Q: The target is a FERM domain-containing protein from Macrostomum lignano, possibly a single domain of it: MFIVVKYGDNKQQLFNPKCLAQALLANIRERCGCSEDDVLDLSDEDGNVKRISKRLDEDPEIVFRDRESLILVKEIKMTSSEGAEERLYMPLLDQLEDDDSFISEFPGIGEL

The starting antibody Fv, with heavy (HC) and light (LC) chains each numbered sequentially, is: VH: QVQLQQSRAELARPGASVKMSCKASGYISPRLLIQWVKQRPGQALEWIGYISVNIGLTKNNQKFKDKATLTADKSSSTAYMQLSSLTSDDSAVYYCARKIRDESYWGQGTTLTVSS VL: DIVLTQSPAILSVTPGDSVSLSCRASQSVRTSLHWYQQRSHESPRLLITYVSSSASGIPSRFSGNGSGTDFTLNINSVETEDFGMYFCQQKKGDNRTFGGGTKLEIK

Modelled complex:
Amino acid sequence: MFIVVKYGDNKQQLFNPKCLAQALLANIRERCGCSEDDVLDLSDEDGNVKRISKRLDEDPEIVFRDRESLILVKEIKMTSSEGAEERLYMPLLDQLEDDDSFISEFPGIGEL
Amino acid sequence: QVQLQQSRAELARPGASVKMSCKASGYISPRLLIQWVKQRPGQALEWIGYISVNIGLTKNNQKFKDKATLTADKSSSTAYMQLSSLTSDDSAVYYCARKIRDESYWGQGTTLTVSS
Amino acid sequence: DIVLTQSPAILSVTPGDSVSLSCRASQSVRTSLHWYQQRSHESPRLLITYVSSSASGIPSRFSGNGSGTDFTLNINSVETEDFGMYFCQQKKGDNRTFGGGTKLEIK
């Protein structure tokens, strides 16, 4: 079983998800050249984030399909106009920087 | 249907400021990215920057960093652009735009005329 | 900034002619080169993304090719609605830039 991670300027790499999520994300960070400060995660092509960054001590293979194509994302924290803390996922695939069709998952947004 | 409705034409004097708007309707995405573009009569397009209306993140062309200020109102799905210290060089049509997959959607443009 | 130079500045043709419009970048933009059409008194319209991918609803007579620094927009059998301005755009650099445009006009 392997997954395909898309990132940067139309790049992609293959990863084995049969390990702890912490180990998978560390391997992705190293091989894709991500900042140490980024909280990484993976999204499907529709913008549904797998949230493996919230389950670092678990084996994430159950959330993936074999040969699934995924988009590398990073979590950012924002303060809403009302002072509430919000979390967003920013795509790290350059083709999606200004593509409004990529939906960053929030609690409840994907349900609407 | 996806629409971008821009505010009406503006007439201003040199040194003034103006604030124009771009309201999105139809499909409202979680990010709601609005691009801003300038076009002087008979000239090429110039990219000013973009704002995510729902997130508040911006990316600006450095040429316009001190000229144009991008803001937004999430509750009305509206992006704003304020142009300051106006000169005759700011006389142009200003467009807002969105890209959704392989389609672009453009507002009708707001004409700014700066005259003494 | 990456400068895009379009040529020719003006292209006079008869409907039915086939034409090619050039866009040259001052440095490599790899495949991040896009084409727009603007008819008189209209907003711009996206034609081609990433060198050769047609935008939705664009007639097949429009095609693009090139890479790196040299790019071409082809219009096979120009129709009367095709007259207007054509701009290339790059999104590789920190600041996105447009070319100066090519005006396609009736001969």

A: The structures here are computed, so every effect on binding is a prediction, not a measurement.

Q: What does HC p.Ser52Ile do in CDR-H2?

A: The predicted effect is positive, and this design becomes the parent. Neither serine nor isoleucine holds a steady target contact here, so the benefit may be indirect. Nearby, HC Gln35 gains a hydrogen bond to target Asp98, while HC Leu33 stops resting against that aspartate.

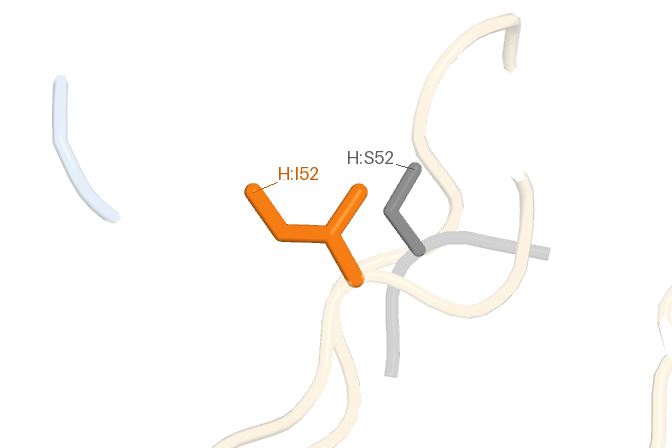
HC p.Ser52Ile has no target residue near enough to draw; close-ups show the old side chain in gray, the new in orange and target residues in blue. Throughout, dashed lines are the polar contacts of just the one model drawn; some don't hold up in repeat predictions, and the text doesn't count them.

Q: What about HC p.Leu33Tyr in CDR-H1, with LC p.Thr31Gln and p.Tyr50Gln in CDR-L1 and CDR-L2?

A: Predicted affinity falls sharply. HC Tyr33 keeps the backbone hydrogen bond to target Asp100 and adds contacts with Glu97 and Asp98, but HC Arg31 loses its bonds to the Glu97 and Asp99 backbones. The larger ring may disturb that arginine. The LC also loses its packing on target Gln95 and a faint contact with Asp9, so blame cannot be assigned.

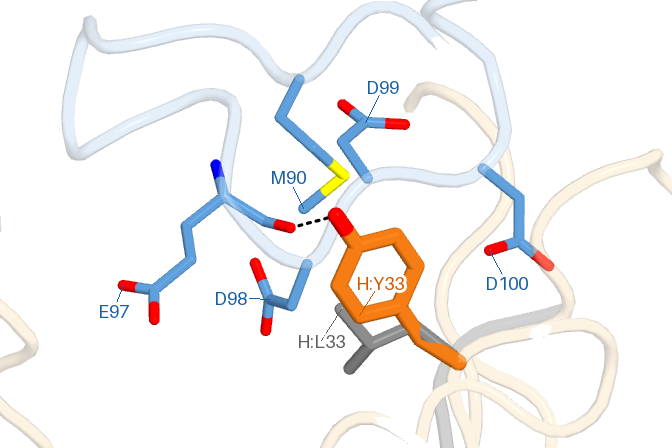
HC p.Leu33Tyr is shown with target Met90 and Glu97 through Asp100.

Q: How do HC p.Tyr27Phe in CDR-H1, LC p.Arg30Tyr in CDR-L1 and LC p.Lys92Gly in CDR-L3 fare together?

A: The combination is predicted to be harmful. HC position 27 only grazes the target with either ring. LC Tyr30 removes a positive charge near target Lys11, but glycine gives up the packing of LC Lys92 against target Asp9. That loss may contribute, though it is not isolated.

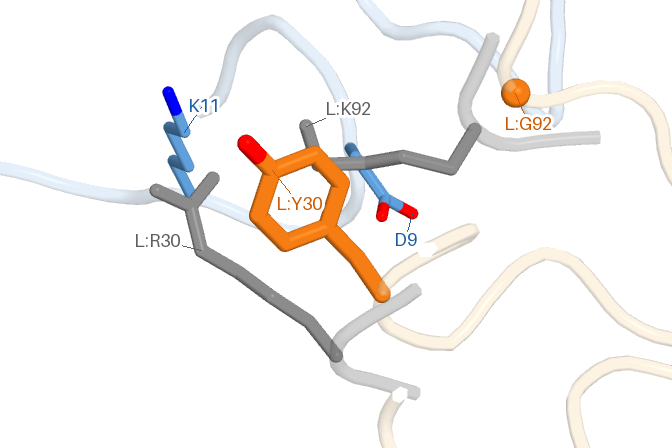
LC p.Arg30Tyr and p.Lys92Gly appear with target Asp9 and Lys11.

Q: And HC p.Pro30Tyr in CDR-H1 with HC p.Lys99Arg in CDR-H3?

A: Predicted affinity rises, and both mutations are carried forward. Where proline only brushed the target, HC Tyr30 lies against Leu88, Ile103 and Glu105. HC Arg99 retains lysine's contacts with target Asp98 and Asp100 and adds a hydrogen bond to the Gln95 backbone. A broader ring and a side chain with more hydrogen-bond donors could each help. Framework HC Lys74 also gains a salt bridge to target Glu86.

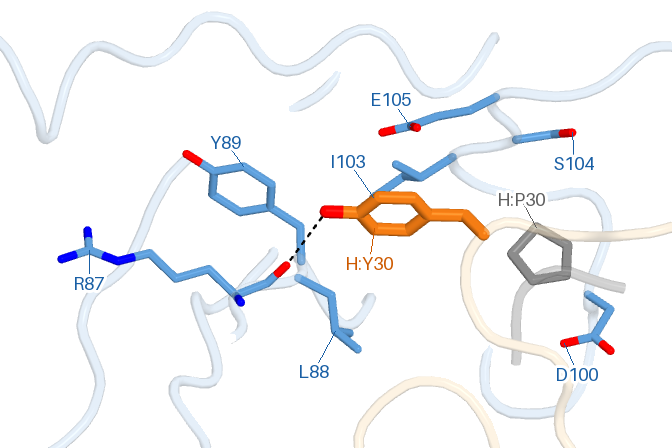
HC p.Pro30Tyr is drawn among target residues including Leu88, Ile103 and Glu105.

Q: What happens with HC p.Arg31Gln alone, in CDR-H1?

A: Predicted affinity decreases. Arginine lies along target Leu88 and Met90 and hydrogen-bonds to the backbones of Leu96, Glu97 and Asp99, where a helix gives way to a loop. Glutamine turns instead to target Asp100 and Ile103. Its new bonds apparently cannot replace the network made by arginine's long, multi-donor side chain.

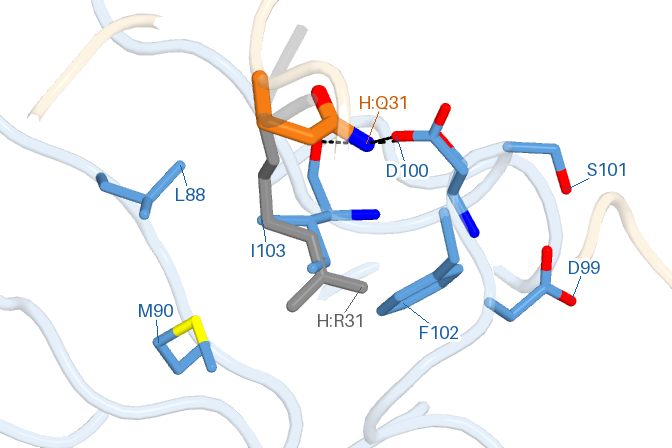
HC p.Arg31Gln is shown with target Leu88, Met90, Asp99, Asp100 and Ile103.

Q: Suppose HC p.Tyr30Phe comes with HC p.Arg98His in CDR-H3 and LC p.Arg96His in CDR-L3?

A: The predicted effect is strongly negative. HC Arg98 forms a salt bridge with target Asp100, and LC Arg96 with Glu97 and Asp98. Histidine, shorter and mostly uncharged, preserves none of these, which probably matters on so acidic a surface. HC Phe30 also keeps only target Ile103 among the tyrosine's partners.

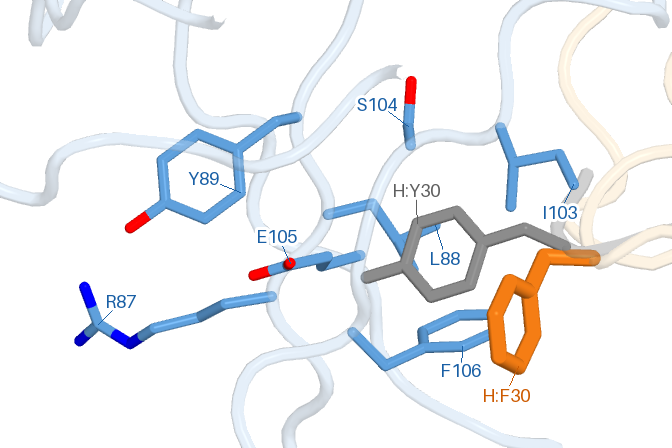
HC p.Tyr30Phe appears with target residues including Leu88, Ile103 and Glu105.

Q: What follows from HC p.Arg31Tyr together with HC p.Ile55Arg and p.Gly56Asp in CDR-H2?

A: Predicted affinity drops steeply, and the binder shifts on the target. HC Arg55 forms salt bridges with target Glu86 and Glu105, and HC Asp56 bonds to Ser81. However, isoleucine's packing across target Ile76, Met78 and Glu86 through Leu88 is gone, and HC Tyr31 meets Ile103 without making arginine's backbone bonds. The new polar contacts seem a poor exchange.

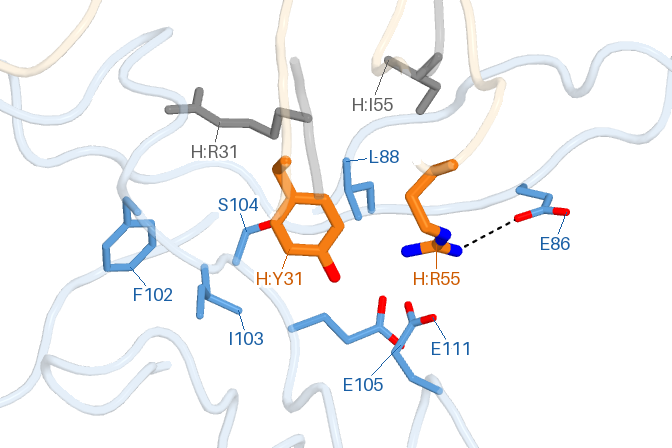
HC p.Arg31Tyr and p.Ile55Arg are drawn with target Glu86, Leu88, Ile103 and Glu105.

Q: How about HC p.Tyr27Trp with HC p.Arg31Lys?

A: This design is far inferior by the score. HC Trp27 loses tyrosine's light touch on target Asp100 and Ser101. HC Lys31 rests on target Leu88 and Ile103 but makes none of the three backbone bonds. Positive charge alone appears insufficient at position 31, although the tryptophan may share the blame.

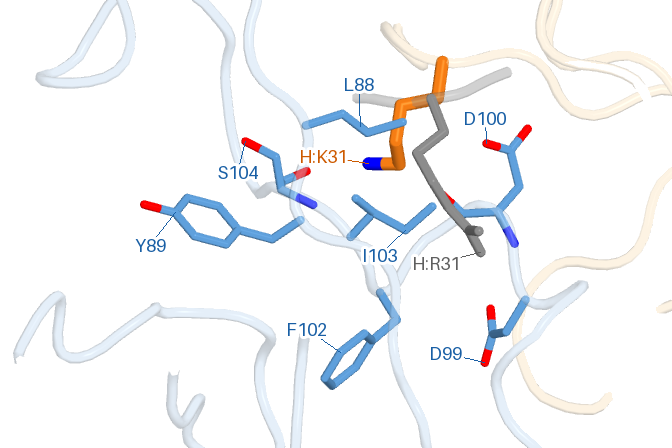
HC p.Arg31Lys is shown with target Leu88, Asp99, Asp100 and Ile103.

Q: What of HC p.Ile28Trp in CDR-H1, LC p.Tyr50Gln and, in CDR-L3, LC p.Lys91Asn?

A: Together they are predicted to be very harmful. Either residue at HC position 28 contacts target Phe106. LC Gln50, however, lacks tyrosine's packing on target Gln95 and its bonds to the Asp94 and Gln95 backbones, while neutral LC Asn91 forfeits the salt bridge to Asp98. These LC losses are plausible causes.

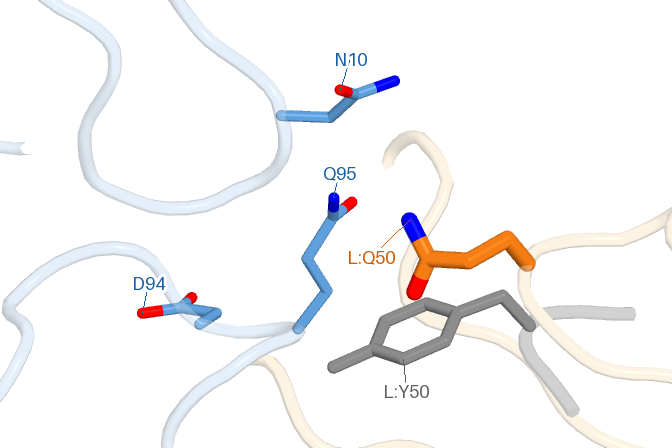
LC p.Tyr50Gln appears with target Asn10, Asp94 and Gln95.

Q: What is the effect of HC p.Tyr27Asn, p.Arg31Gly and p.Arg98Ala?

A: The predicted effect is negative. HC Gly31 has no side chain to bond with the target backbone, HC Ala98 cannot pair with target Asp100, and HC Asn27 makes no lasting contact. HC Leu33 and Ile52 pick up packing on target Ile103, apparently too little to offset these losses.

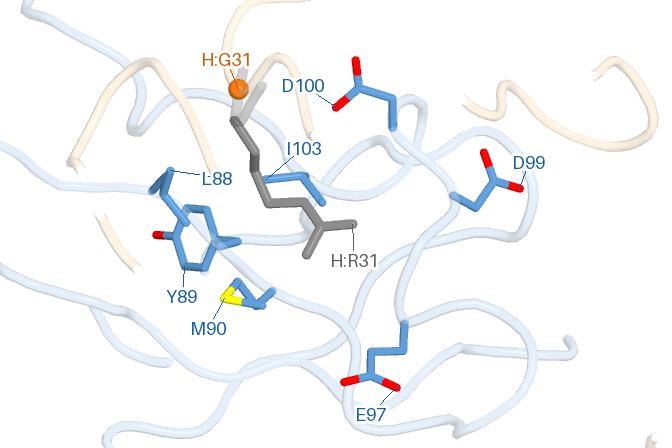
HC p.Arg31Gly is drawn with target residues including Leu88, Met90, Glu97 and Asp99.

Q: And HC p.Tyr30Ile with p.Arg31Ser?

A: Predicted affinity falls. HC Ile30 keeps target Glu105 but loses Leu88 and Ile103. HC Ser31 bonds to target Asp100 and touches Ile103, much as glutamine does, and likewise seems unable to stand in for arginine's bonds to Leu96, Glu97 and Asp99.

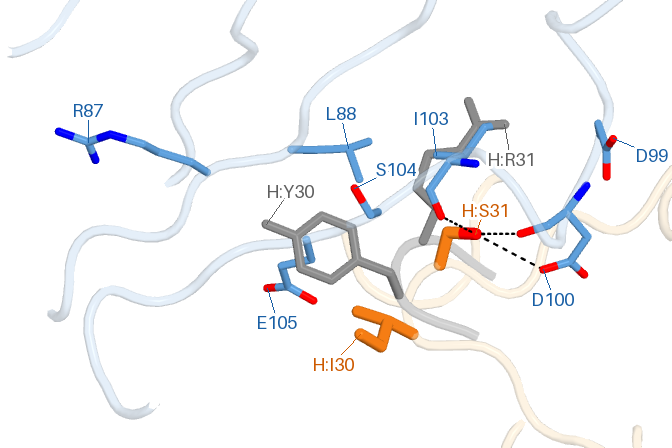
HC p.Arg31Ser and p.Tyr30Ile are shown with target Leu88, Asp100, Ile103 and Glu105.

Q: How does HC p.Tyr50Pro in CDR-H2 fare with LC p.Arg96Lys?

A: Predicted affinity decreases greatly, and the binder sits differently. Both original residues hold target Glu97. Proline cannot supply the hydrogen bond of HC Tyr50, and LC Lys96, though still positive, loses the salt bridges to Glu97 and Asp98. Releasing Glu97 from both sides may explain the movement.

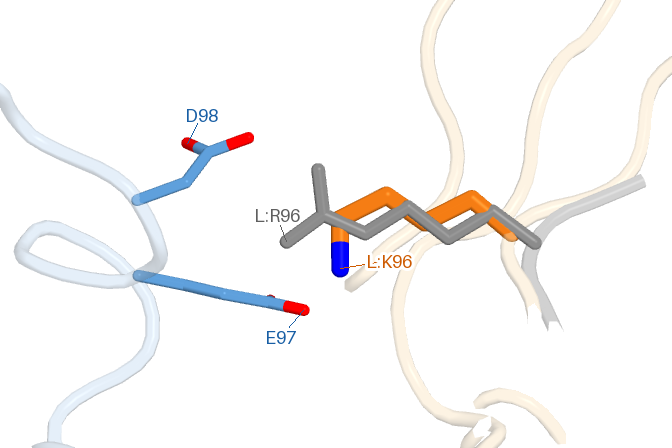
LC p.Arg96Lys appears with target Glu97 and Asp98, with the old binder overlaid on the new pose.

Q: What about HC p.Ile28Thr with p.Arg99Lys?

A: The pair is predicted to be harmful. The smaller, more polar HC Thr28 loses isoleucine's contact with target Phe106. Returning HC position 99 to lysine keeps the contacts with target Asp98 and Asp100 but removes the Gln95 backbone bond. This fits a role for arginine there, without separating the two mutations.

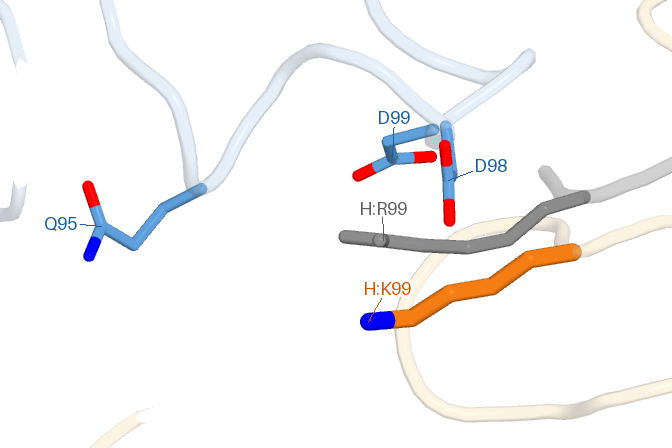
HC p.Arg99Lys is drawn with target Gln95, Asp98 and Asp99.

Q: What does LC p.Arg30Glu do by itself?

A: It is predicted to be harmless, with no clear gain, so the parent stays. A salt bridge to target Asp9 becomes a meeting of like charges, though packing persists and the LC Thr31 backbone gains a bond to Asp9. That salt bridge seems to contribute little, or its loss is compensated.

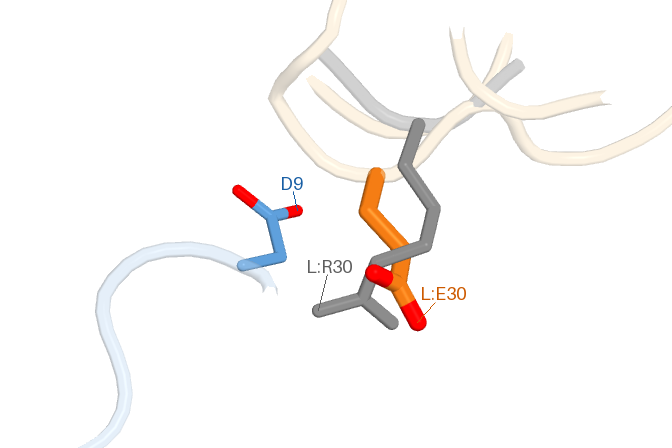
LC p.Arg30Glu is shown with target Asp9.

Q: And HC p.Ile55Val and p.Leu57Tyr in CDR-H2, with HC p.Arg101Lys in CDR-H3?

A: Predicted affinity increases, and this becomes the parent. Leucine at HC position 57 has no steady contact, whereas tyrosine covers target Ile76, Met78 and Met90, a hydrophobic strand surface well suited to a ring. The smaller HC Val55 still meets target Met78, Glu86 and Leu88, and HC Lys101 preserves the backbone bond to Asp99. The added aromatic packing is a likely contributor, but is not tested alone.

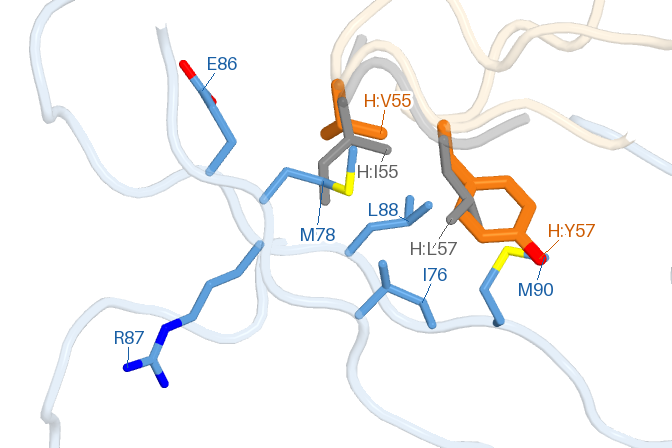
HC p.Ile55Val and p.Leu57Tyr appear with target Ile76, Met78, Glu86, Leu88 and Met90.

Q: What comes of HC p.Arg31Gln, p.Leu32Ser and p.Leu33Lys, all in CDR-H1?

A: The design is inferior by the score. HC Gln31 trades arginine's three backbone bonds for bonds to target Tyr89 and Ser104. HC Lys33 adds contacts with target Glu97, and position 32 remains marginal. HC Ser29 also loses a hydrogen bond and packing with target Asp100, suggesting a looser grip on the acidic loop.

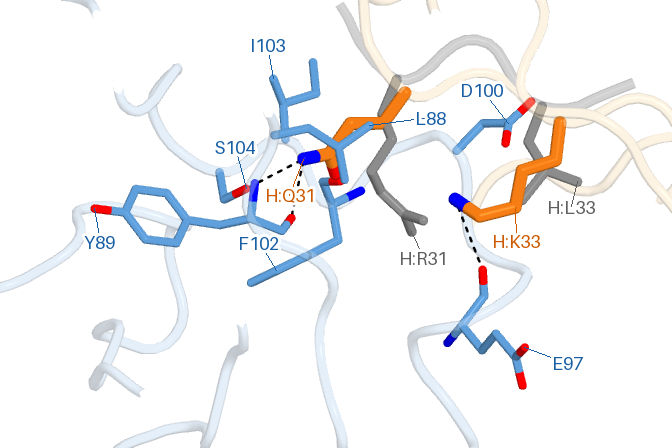
HC p.Arg31Gln and p.Leu33Lys are drawn with target Tyr89, Glu97, Asp100 and Ser104.

Q: And HC p.Arg31Gln with only p.Leu32Ser?

A: Again the predicted effect is negative, so the decline does not require HC Lys33. HC Gln31 now only skims target Asp100, Ile103 and Ser104, and HC Ser32, like leucine, hardly reaches Asp100. Losing arginine's network is the likeliest cause, given the result for p.Arg31Gln alone.

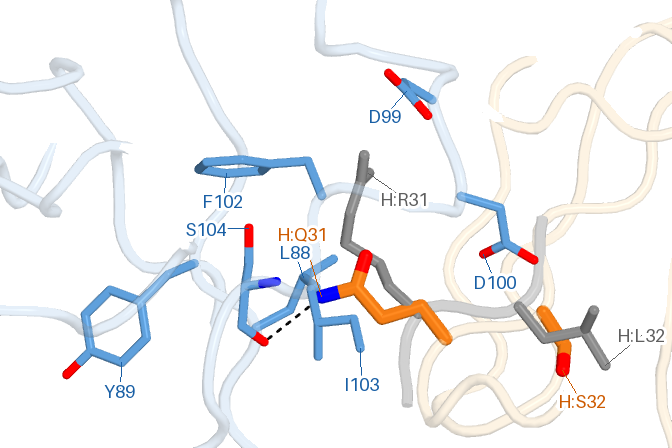
HC p.Arg31Gln and p.Leu32Ser are shown with target Leu88, Asp100, Ile103 and Ser104.

Q: Which design is best overall?

A: It carries HC p.Pro30Tyr, p.Ser52Ile, p.Ile55Val, p.Leu57Tyr, p.Lys99Arg and p.Arg101Lys, with the LC unchanged. Its predicted affinity is far above that of the start, and its interface is modeled with confidence.

Its sequence is: VH: QVQLQQSRAELARPGASVKMSCKASGYISYRLLIQWVKQRPGQALEWIGYIIVNVGYTKNNQKFKDKATLTADKSSSTAYMQLSSLTSDDSAVYYCARRIKDESYWGQGTTLTVSS VL: DIVLTQSPAILSVTPGDSVSLSCRASQSVRTSLHWYQQRSHESPRLLITYVSSSASGIPSRFSGNGSGTDFTLNINSVETEDFGMYFCQQKKGDNRTFGGGTKLEIK

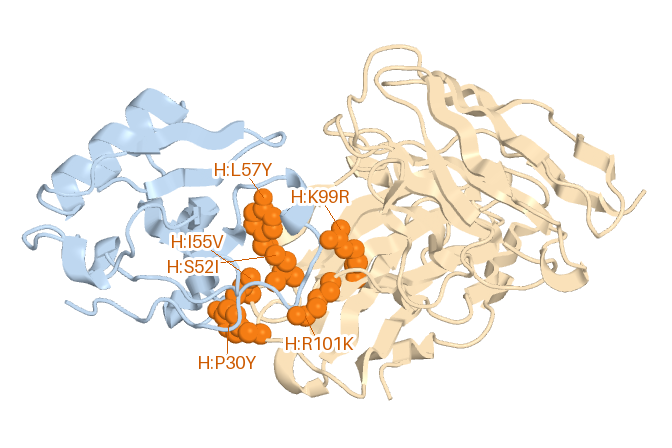
The whole complex shows the target in pale blue, the binder in pale orange and the side chains that differ from the start as orange spheres.

Q: What does this target want from a binder?

A: The predictions favor positive charges and hydrogen-bond donors around target Glu97 through Asp100. HC Arg31 is the best-supported choice, since it binds three backbone sites and every design replacing it fares worse. With evidence from combined mutations only, HC Arg98 suits target Asp100, LC Arg96 suits Glu97 and Asp98, and LC Lys91 suits Asp98. HC Tyr50 also holds target Glu97, while HC Arg99 and LC Tyr50 engage Gln95.

Beside this acidic stretch, the predictions favor hydrophobic and aromatic packing: HC Ile52, Val55 and Tyr57 over target Ile76, Met78, Leu88 and Met90, and HC Tyr30 against Ser104 and Phe106. LC position 30 tolerates a charge reversal. The changes to avoid are removing the central salt bridges, assuming lysine or histidine can replace an arginine whose side chain anchors the interface, and trading established packing for new polar contacts.